Side-chain choices in a minibinder for a cupin domain protein

The target was a cupin domain-containing protein from Candidatus Hydrogenedentes, and the chain used may represent a single domain of it. The binding site combined strand residues with loops bearing both hydrophobic and acidic side chains.

Target sequence: MDSRPYLKVNAETQDKERSICGFRQRLLKKEDGAPTSVTRLRTDNAQAHWHRHTHEYYYVLSGEGAIIIDGEEVPVKAGDCVWIRPGHLHQAVGNFEALIMGTPPFDYDDVIMEPPGA

Starting minibinder, 91 residues: GAYRELLRYAAKRRTGPREERRMRRIVRALVERLERALMEMGEDDPDFTRLFITANALLNALERKDRRAGRERARQIVAAVRRYPSLKRYL

Here is the predicted structure of the unmutated complex.
Amino acid sequence: MDSRPYLKVNAETQDKERSICGFRQRLLKKEDGAPTSVTRLRTDNAQAHWHRHTHEYYYVLSGEGAIIIDGEEVPVKAGDCVWIRPGHLHQAVGNFEALIMGTPPFDYDDVIMEPPGA
Amino acid sequence: GAYRELLRYAAKRRTGPREERRMRRIVRALVERLERALMEMGEDDPDFTRLFITANALLNALERKDRRAGRERARQIVAAVRRYPSLKRYL
Repeated sequence: MDSRPYLKVNAETQDKERSICGFRQRLLKKEDGAPTSVTRLRTDNAQAHWHRHTHEYYYVLSGEGAIIIDGEEVPVKAGDCVWIRPGHLHQAVGNFEALIMGTPPFDYDDVIMEPPGA
Repeated sequence: GAYRELLRYAAKRRTGPREERRMRRIVRALVERLERALMEMGEDDPDFTRLFITANALLNALERKDRRAGRERARQIVAAVRRYPSLKRYL
């Protein structure tokens, strides 16, 4: 059993996977036992969705675009940090690169396409 | 194909470790195929996206050995294909 007080992951060692928001490299995942997931994402044809439990954070690494949150277009560029509370429909627009963090960790069981309150 | 395997899995009341491992391999391959299809898709397809989300949830359930959740997700995929038969081409 590994009892180290940390887990270190470099994005370049991670497979590039297709997700509903673009191309992702998962750095910290639910199965790691971390309280927060961390993913490097390049947005592409992102789908609108929301989470019942997970607080989602975008930290934009490069590029520019927007995140539509409950119908409001929120412009983003490198250096922006956006916190999206659970229960709010969101959709990334454009092609930008971001770290995506989720607390509790991102889980497809908690990804909902039906509008909130339906 | 994967549809037939999912149909069989959804119908079972009990499964052993060997069958669980086999289903996990099948669903992992399915998720990889759906990832490829999503990369090639030129327009939004909500029914495909729901299939993609459900398949990933199924894989997660199989990896954590949650048989009840796994059966439920398999049934959801079967139901989706019955409602939208064109989805079967991805399975």

In the starting model, helix 2 of the binder lay against target Arg18 and Phe23, while helix 3 crossed target Ile20, Gln47, Tyr108, Val111 and Met113, flanked by the acidic Asp109 and Glu114. All structures and outcomes here came from computational prediction, and none was measured in an experiment. Each step modified the best design so far, called the parent. Mutations always refer to binder residues.

Step 1 combined Ile53→Phe and Arg64→Asn in helix 3. Ile53 had nestled among target Ile20, Tyr108, Val111 and Met113, and Arg64 had formed a salt bridge with target Asp109. With these mutations, the binder was predicted to bind far less tightly. It could not be placed reliably on the target, so crowding by the ring and loss of the charge pair were only possible explanations. The parent was kept.

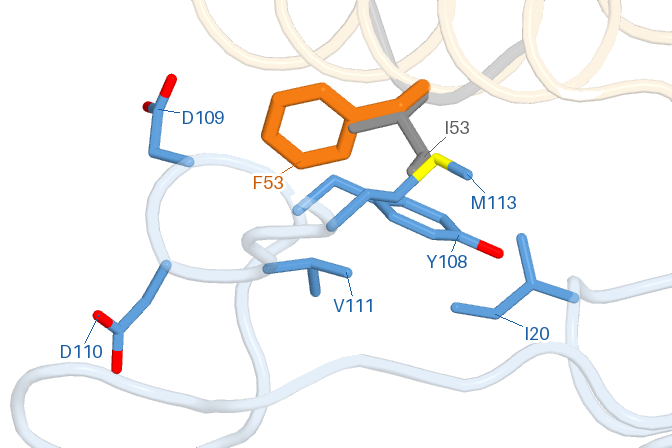
Ile53→Phe laid onto the parent's pose, with the old side chain gray, the new one orange, and target residues including Ile20, Tyr108, Val111 and Met113 blue. Only one of the repeated predictions is pictured each time, with dashes for its possible hydrogen bonds; only those that persist from model to model count as bonds in the text.

Step 2 paired Arg50→Gln with Ile53→Ala, replacing the salt-bridge partner of target Glu114 and shortening the side chain in the hydrophobic patch. Following these mutations, predicted binding was reduced. The variant's position on the target was uncertain. Alanine probably left the patch underfilled, but the two effects could not be separated, and neither mutation was retained.

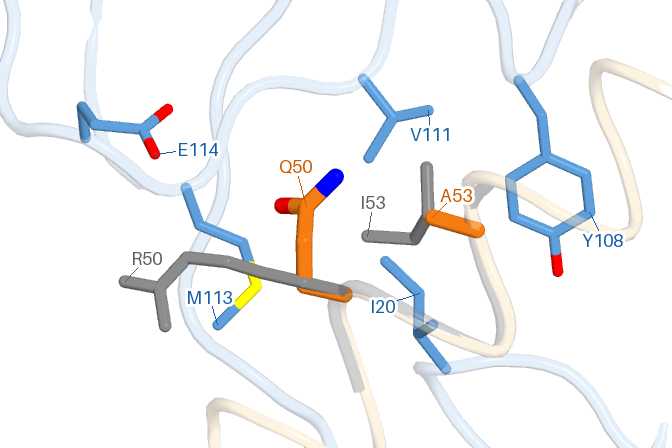
Ile53→Ala and Arg50→Gln laid onto the parent's pose, with target Ile20, Tyr108, Val111, Met113 and Glu114.

Step 3 introduced Asn56→Gly and Glu63→Pro in helix 3. Asn56 had rested on target Tyr108, and Glu63 had sat near the like charge of target Glu31. Relative to the parent, the pair made a much poorer predicted binder, with no dependable model of the complex. Glycine and proline both tend to destabilize helices, which may have outweighed any relief of repulsion.

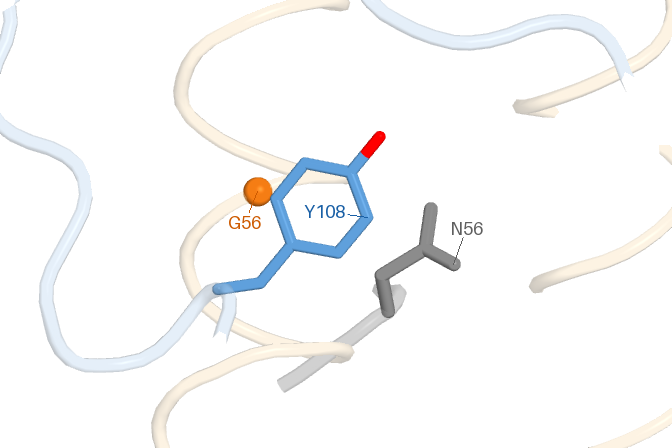
Asn56→Gly laid onto the parent's pose, beside target Tyr108.

Step 4 made Pro46→Arg and Thr49→Ala near the start of helix 3. Pro46 had only grazed target Met113, while Thr49 had contacted target Gln47 and Met113. With both in place, affinity was expected to increase, and the variant became the parent. Arg46 lay against target Gln47, Ala48 and Met113, hydrogen bonding to the first and to the backbones of the other two. Ala49 touched target Ile20, Gln47 and Met113. Arginine's reach and a closer fit by alanine could both have helped, although this step did not distinguish them.

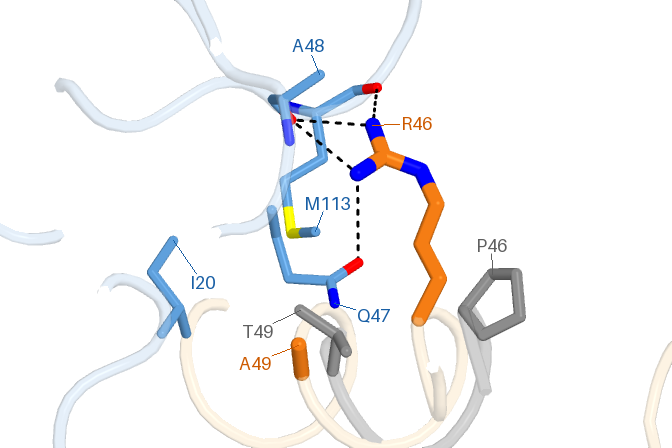
Thr49→Ala and Pro46→Arg with target Ile20, Gln47, Ala48 and Met113.

Step 5 joined Glu43→Gln, in the loop before helix 3, to Ala57→Tyr within that helix. Glu43 had made marginal contact with target Asn45, and Ala57 had lain against target Asp109. With these mutations, the binder appeared in the prediction to bind much less tightly, and both were discarded. No trustworthy arrangement emerged, though a bulky ring may have been ill suited to the acidic loop.

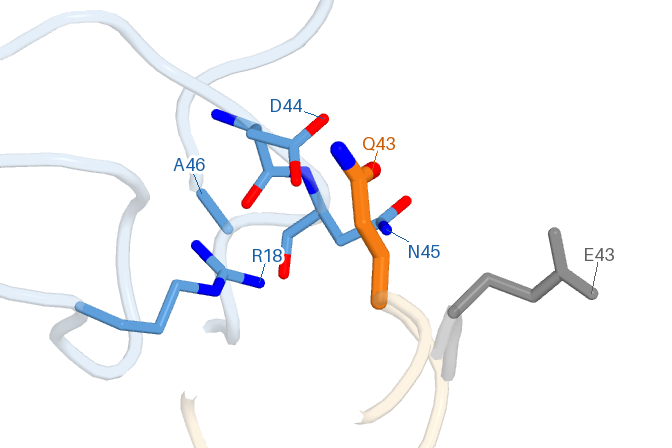
Glu43→Gln laid onto the parent's pose, near target Arg18, Asp44, Asn45 and Ala46.

Step 6 changed the same small neighbor of target Asp109 by Ala57→Lys. Following this mutation, computed binding was enhanced, and Lys57 was carried forward. The lysine ran along target Tyr108 and Asp109 and hydrogen bonded to the backbone of target Val111. Binder Ile53 gained contact with target Met113, while binder Arg73 lost its salt bridge to Asp109. A flexible chain ending in a positive charge plausibly suited a surface that was both aromatic and acidic.

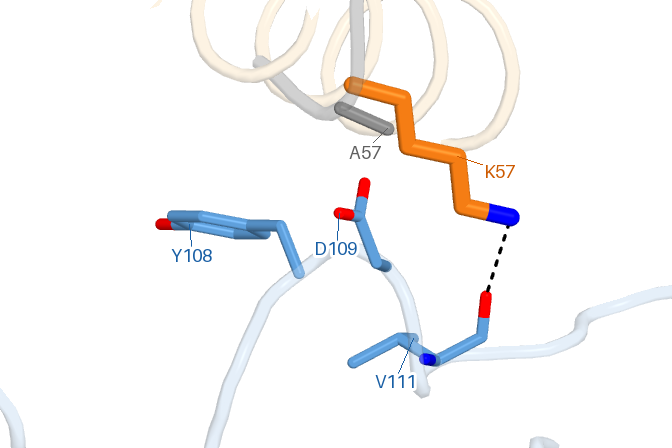
Ala57→Lys with target Tyr108, Asp109 and Val111.

Step 7 tested Ile53→Phe alone, where isoleucine had touched target Ile20, Tyr108, Val111 and Met113. Relative to the parent, this made a far poorer binder in the prediction. Phenylalanine reached the same residues, so the identity of its partners did not explain the loss. The rigid ring probably fitted the patch badly, which could also have accounted for step 1.

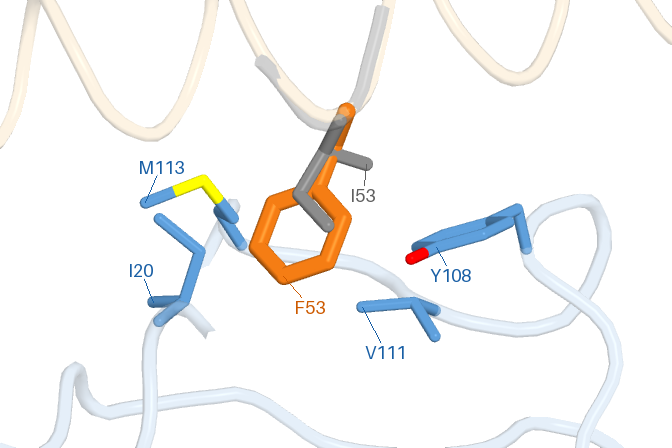
Ile53→Phe among target Ile20, Tyr108, Val111 and Met113.

Step 8 combined Met39→Gln in helix 2 with Phe52→Glu in helix 3. Met39 had leaned on target Arg18, and Phe52 on target Tyr108. After these replacements, affinity was expected to decrease sharply. The binder shifted, bringing Gln39 against target Asp15, while Glu52 hydrogen bonded to Tyr108. Binder Arg46 exchanged its bonds to the backbones of target Ala48 and Met113 for one to that of target Asn45. Making two hydrophobic residues polar may have unseated the helices, but neither mutation could be blamed alone.

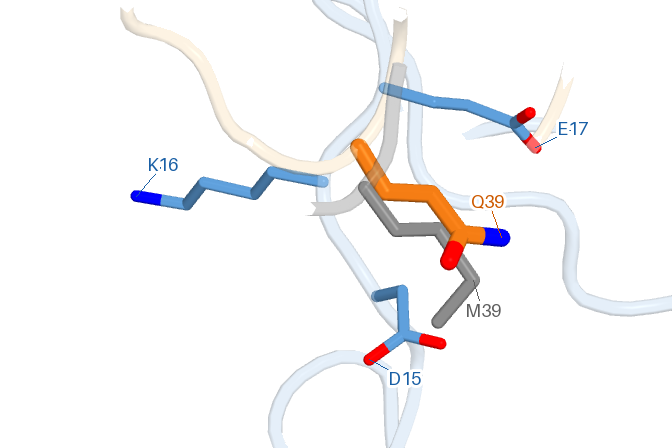
Met39→Gln with the parent laid onto the new pose, near target Asp15, Lys16 and Glu17.

Step 9 returned to the hydrophobic patch with Ile53→Leu. With this mutation, the binder was predicted to bind about as tightly, and isoleucine was kept. Leucine held on to target Tyr108, Val111 and Met113 but no longer reached Ile20. An aliphatic side chain of equal size was apparently acceptable despite its different branching.

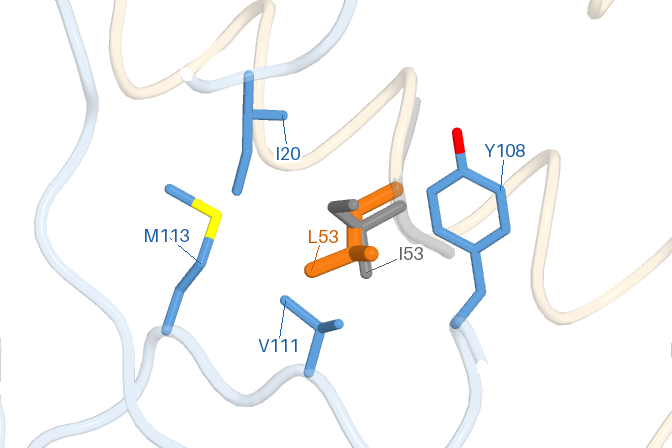
Ile53→Leu with target Ile20, Tyr108, Val111 and Met113.

Step 10 made Ala49→Leu, enlarging a residue that had sat against target Ile20 and Gln47. Following this mutation, modelled binding was greatly reduced. Leucine retained only Gln47. Binder Arg46 also lost its bond to the backbone of target Ala48, and binder Ile53 its contact with target Val111. The extra bulk probably wedged helix 3 away from the surface.

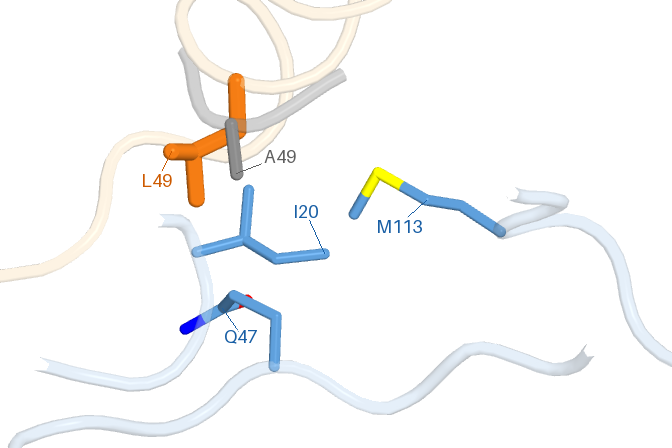
Ala49→Leu with target Ile20, Gln47 and Met113.

Step 11, Ala49→Thr, restored the starting residue beside target Ile20 and Gln47. Relative to the parent, it made a poorer predicted binder, so alanine stayed. Threonine touched both residues and target Met113, and contacts formed elsewhere, but binder Arg46 lost its bond to the Met113 backbone and binder Ile53 parted from target Val111. The order of alanine, threonine and leucine suggested limited room, and implied that Thr49→Ala had contributed in step 4.

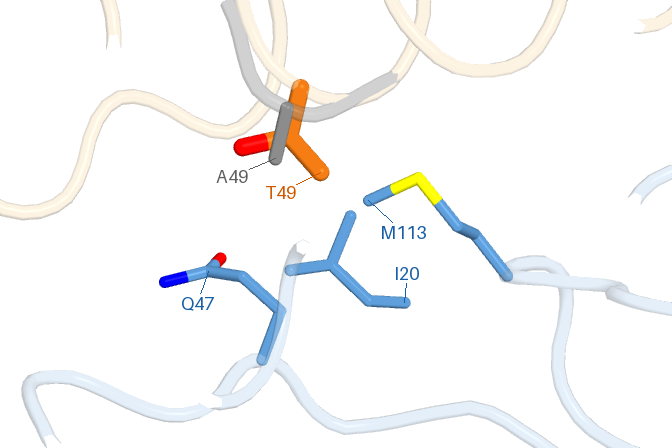
Ala49→Thr with target Ile20, Gln47 and Met113.

Step 12 introduced Asp44→Val in the loop before helix 3. The aspartate had contacted target Asn45 and made a backbone hydrogen bond to target Gln47. Given this mutation, affinity was expected to increase, and the variant became the parent. Valine fitted against both residues, although binder Arg50 lost its salt bridge to target Glu114 and binder Phe52 left target Tyr108. The gain may have come from covering this surface without the cost of partly burying a charge.

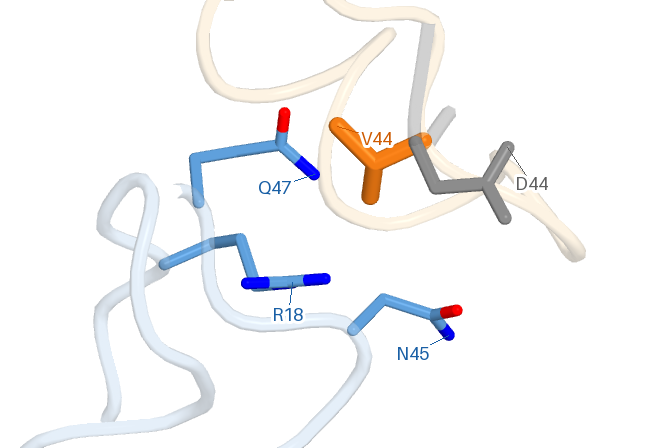
Asp44→Val with target Arg18, Asn45 and Gln47.

Step 13 made Asn60→Ser in helix 3, where asparagine had hydrogen bonded to target Asp107. With this mutation, the binder was computed to bind less tightly. Serine bonded to target Asp109 instead. The two bonds were apparently not equivalent, perhaps because binder Lys57 and Arg64 already engaged Asp109, whereas reaching Asp107 required the longer amide.

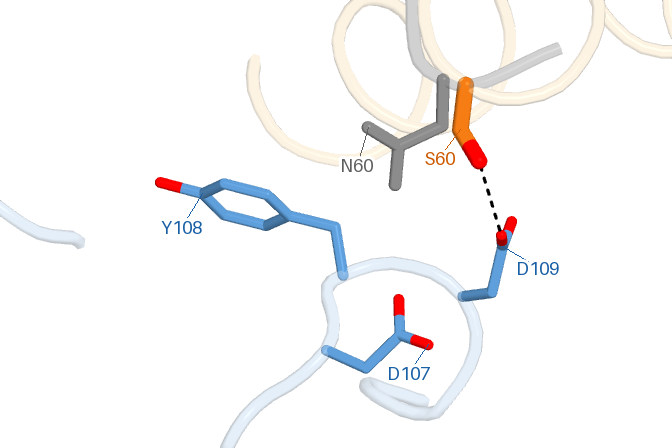
Asn60→Ser with target Asp107, Tyr108 and Asp109.

Step 14 paired Ile53→Leu in the hydrophobic patch with Asn56→Trp, replacing a neighbor of target Tyr108. Following these mutations, predicted binding was reduced. Both new side chains kept the partners of the old, while binder Glu35 lost its hydrogen bond to the backbone of target Arg18. Because leucine had been tolerated in an earlier parent, the large tryptophan was the likelier cause, though it was never tested alone.

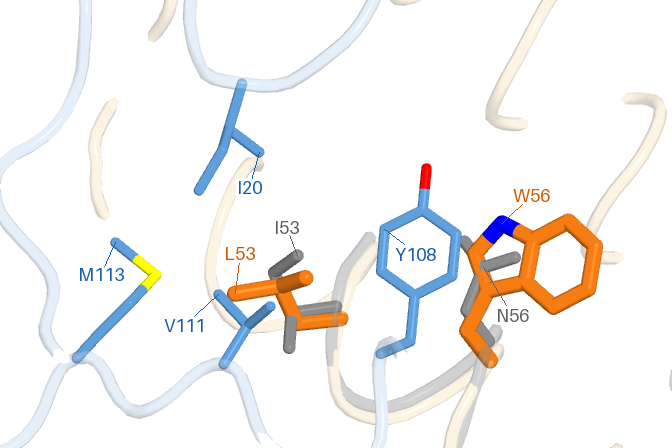
Ile53→Leu and Asn56→Trp with target Ile20, Tyr108, Val111 and Met113.

Step 15 made Lys57→Tyr, replacing the residue that had spanned target Tyr108 and Asp109 and bonded to the backbone of target Val111. Relative to the parent, the variant was modelled as a far poorer binder. Tyrosine reproduced all these contacts, so they offered no explanation. Loss of the positive charge beside the acidic loop, together with a stiffer and wider side chain, was a reasonable inference consistent with steps 5 and 6.

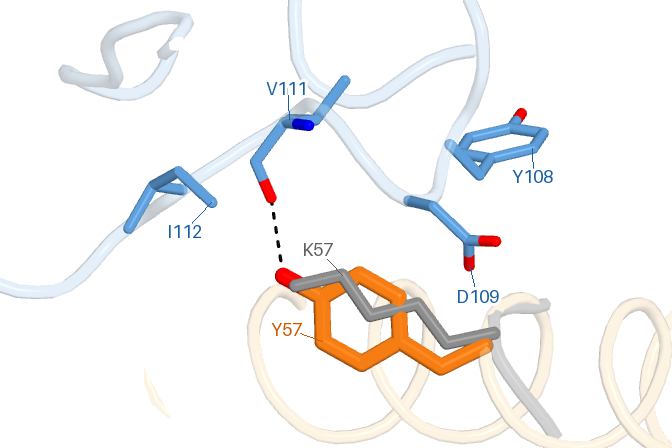
Lys57→Tyr with target Tyr108, Asp109, Val111 and Ile112.

Step 16 introduced Arg50→Phe, where arginine had rested on target Met113. In this case, affinity was expected to stay about level, and the parent was retained. Phenylalanine also lay on Met113, and binder Val44 and Ala49 gained contacts while binder Glu35 lost its bond to the target backbone. With the salt bridge to target Glu114 already absent, position 50 seemed to supply mainly a packing surface that either residue could provide.

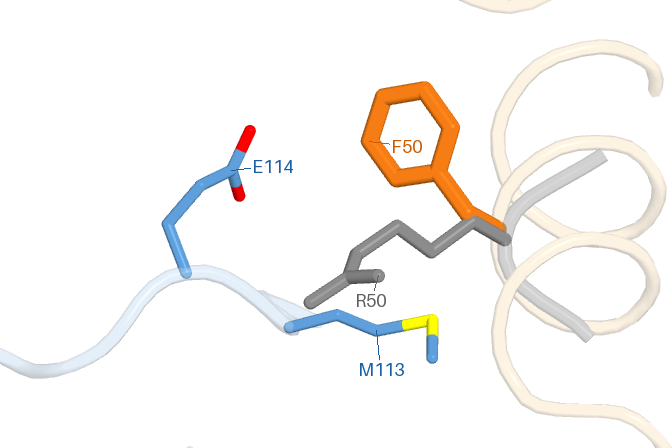
Arg50→Phe with target Met113 and Glu114.

The best design overall was the variant from step 12, carrying Asp44→Val, Pro46→Arg, Thr49→Ala and Ala57→Lys. It was predicted to bind far better than the starting design, and its interface was modelled with confidence.

Final sequence: GAYRELLRYAAKRRTGPREERRMRRIVRALVERLERALMEMGEVDRDFARLFITANKLLNALERKDRRAGRERARQIVAAVRRYPSLKRYL

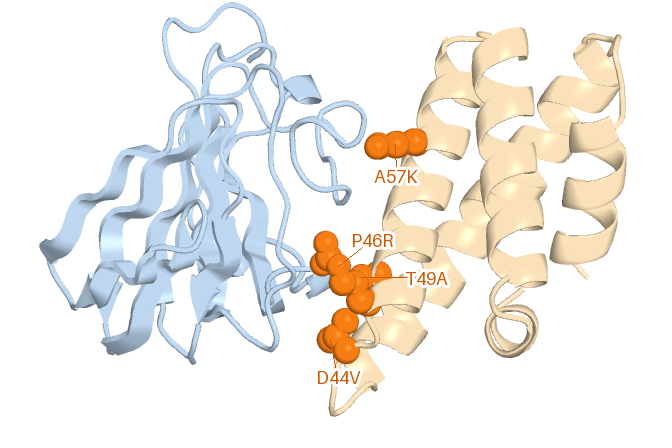
The whole final complex, with the target pale blue, the binder pale orange and the side chains that differ from the start shown as orange spheres.

The predictions favored an interface carried by helix 3 and the loop before it. At its center, binder position 53 called for a medium aliphatic side chain, isoleucine or leucine, on the patch formed by target Ile20, Tyr108, Val111 and Met113, and position 49 did best with alanine. Toward target Asn45 and Gln47, valine was preferred to aspartate at binder position 44, and binder Arg46 supplied hydrogen bonds to the target backbone, although its contribution was never isolated. Toward the acidic loop, the favored binder residues were Lys57 and Asn60, accompanied by the salt bridge from Arg64. Position 50 accepted arginine or phenylalanine.

The predictions disfavored added bulk at binder position 49, aromatic rings at 53 and 57, and shortening to serine at 60. On the weaker evidence of paired mutations, they also argued against tryptophan at 56, polar replacements for Met39 and Phe52, and glycine or proline within the body of helix 3.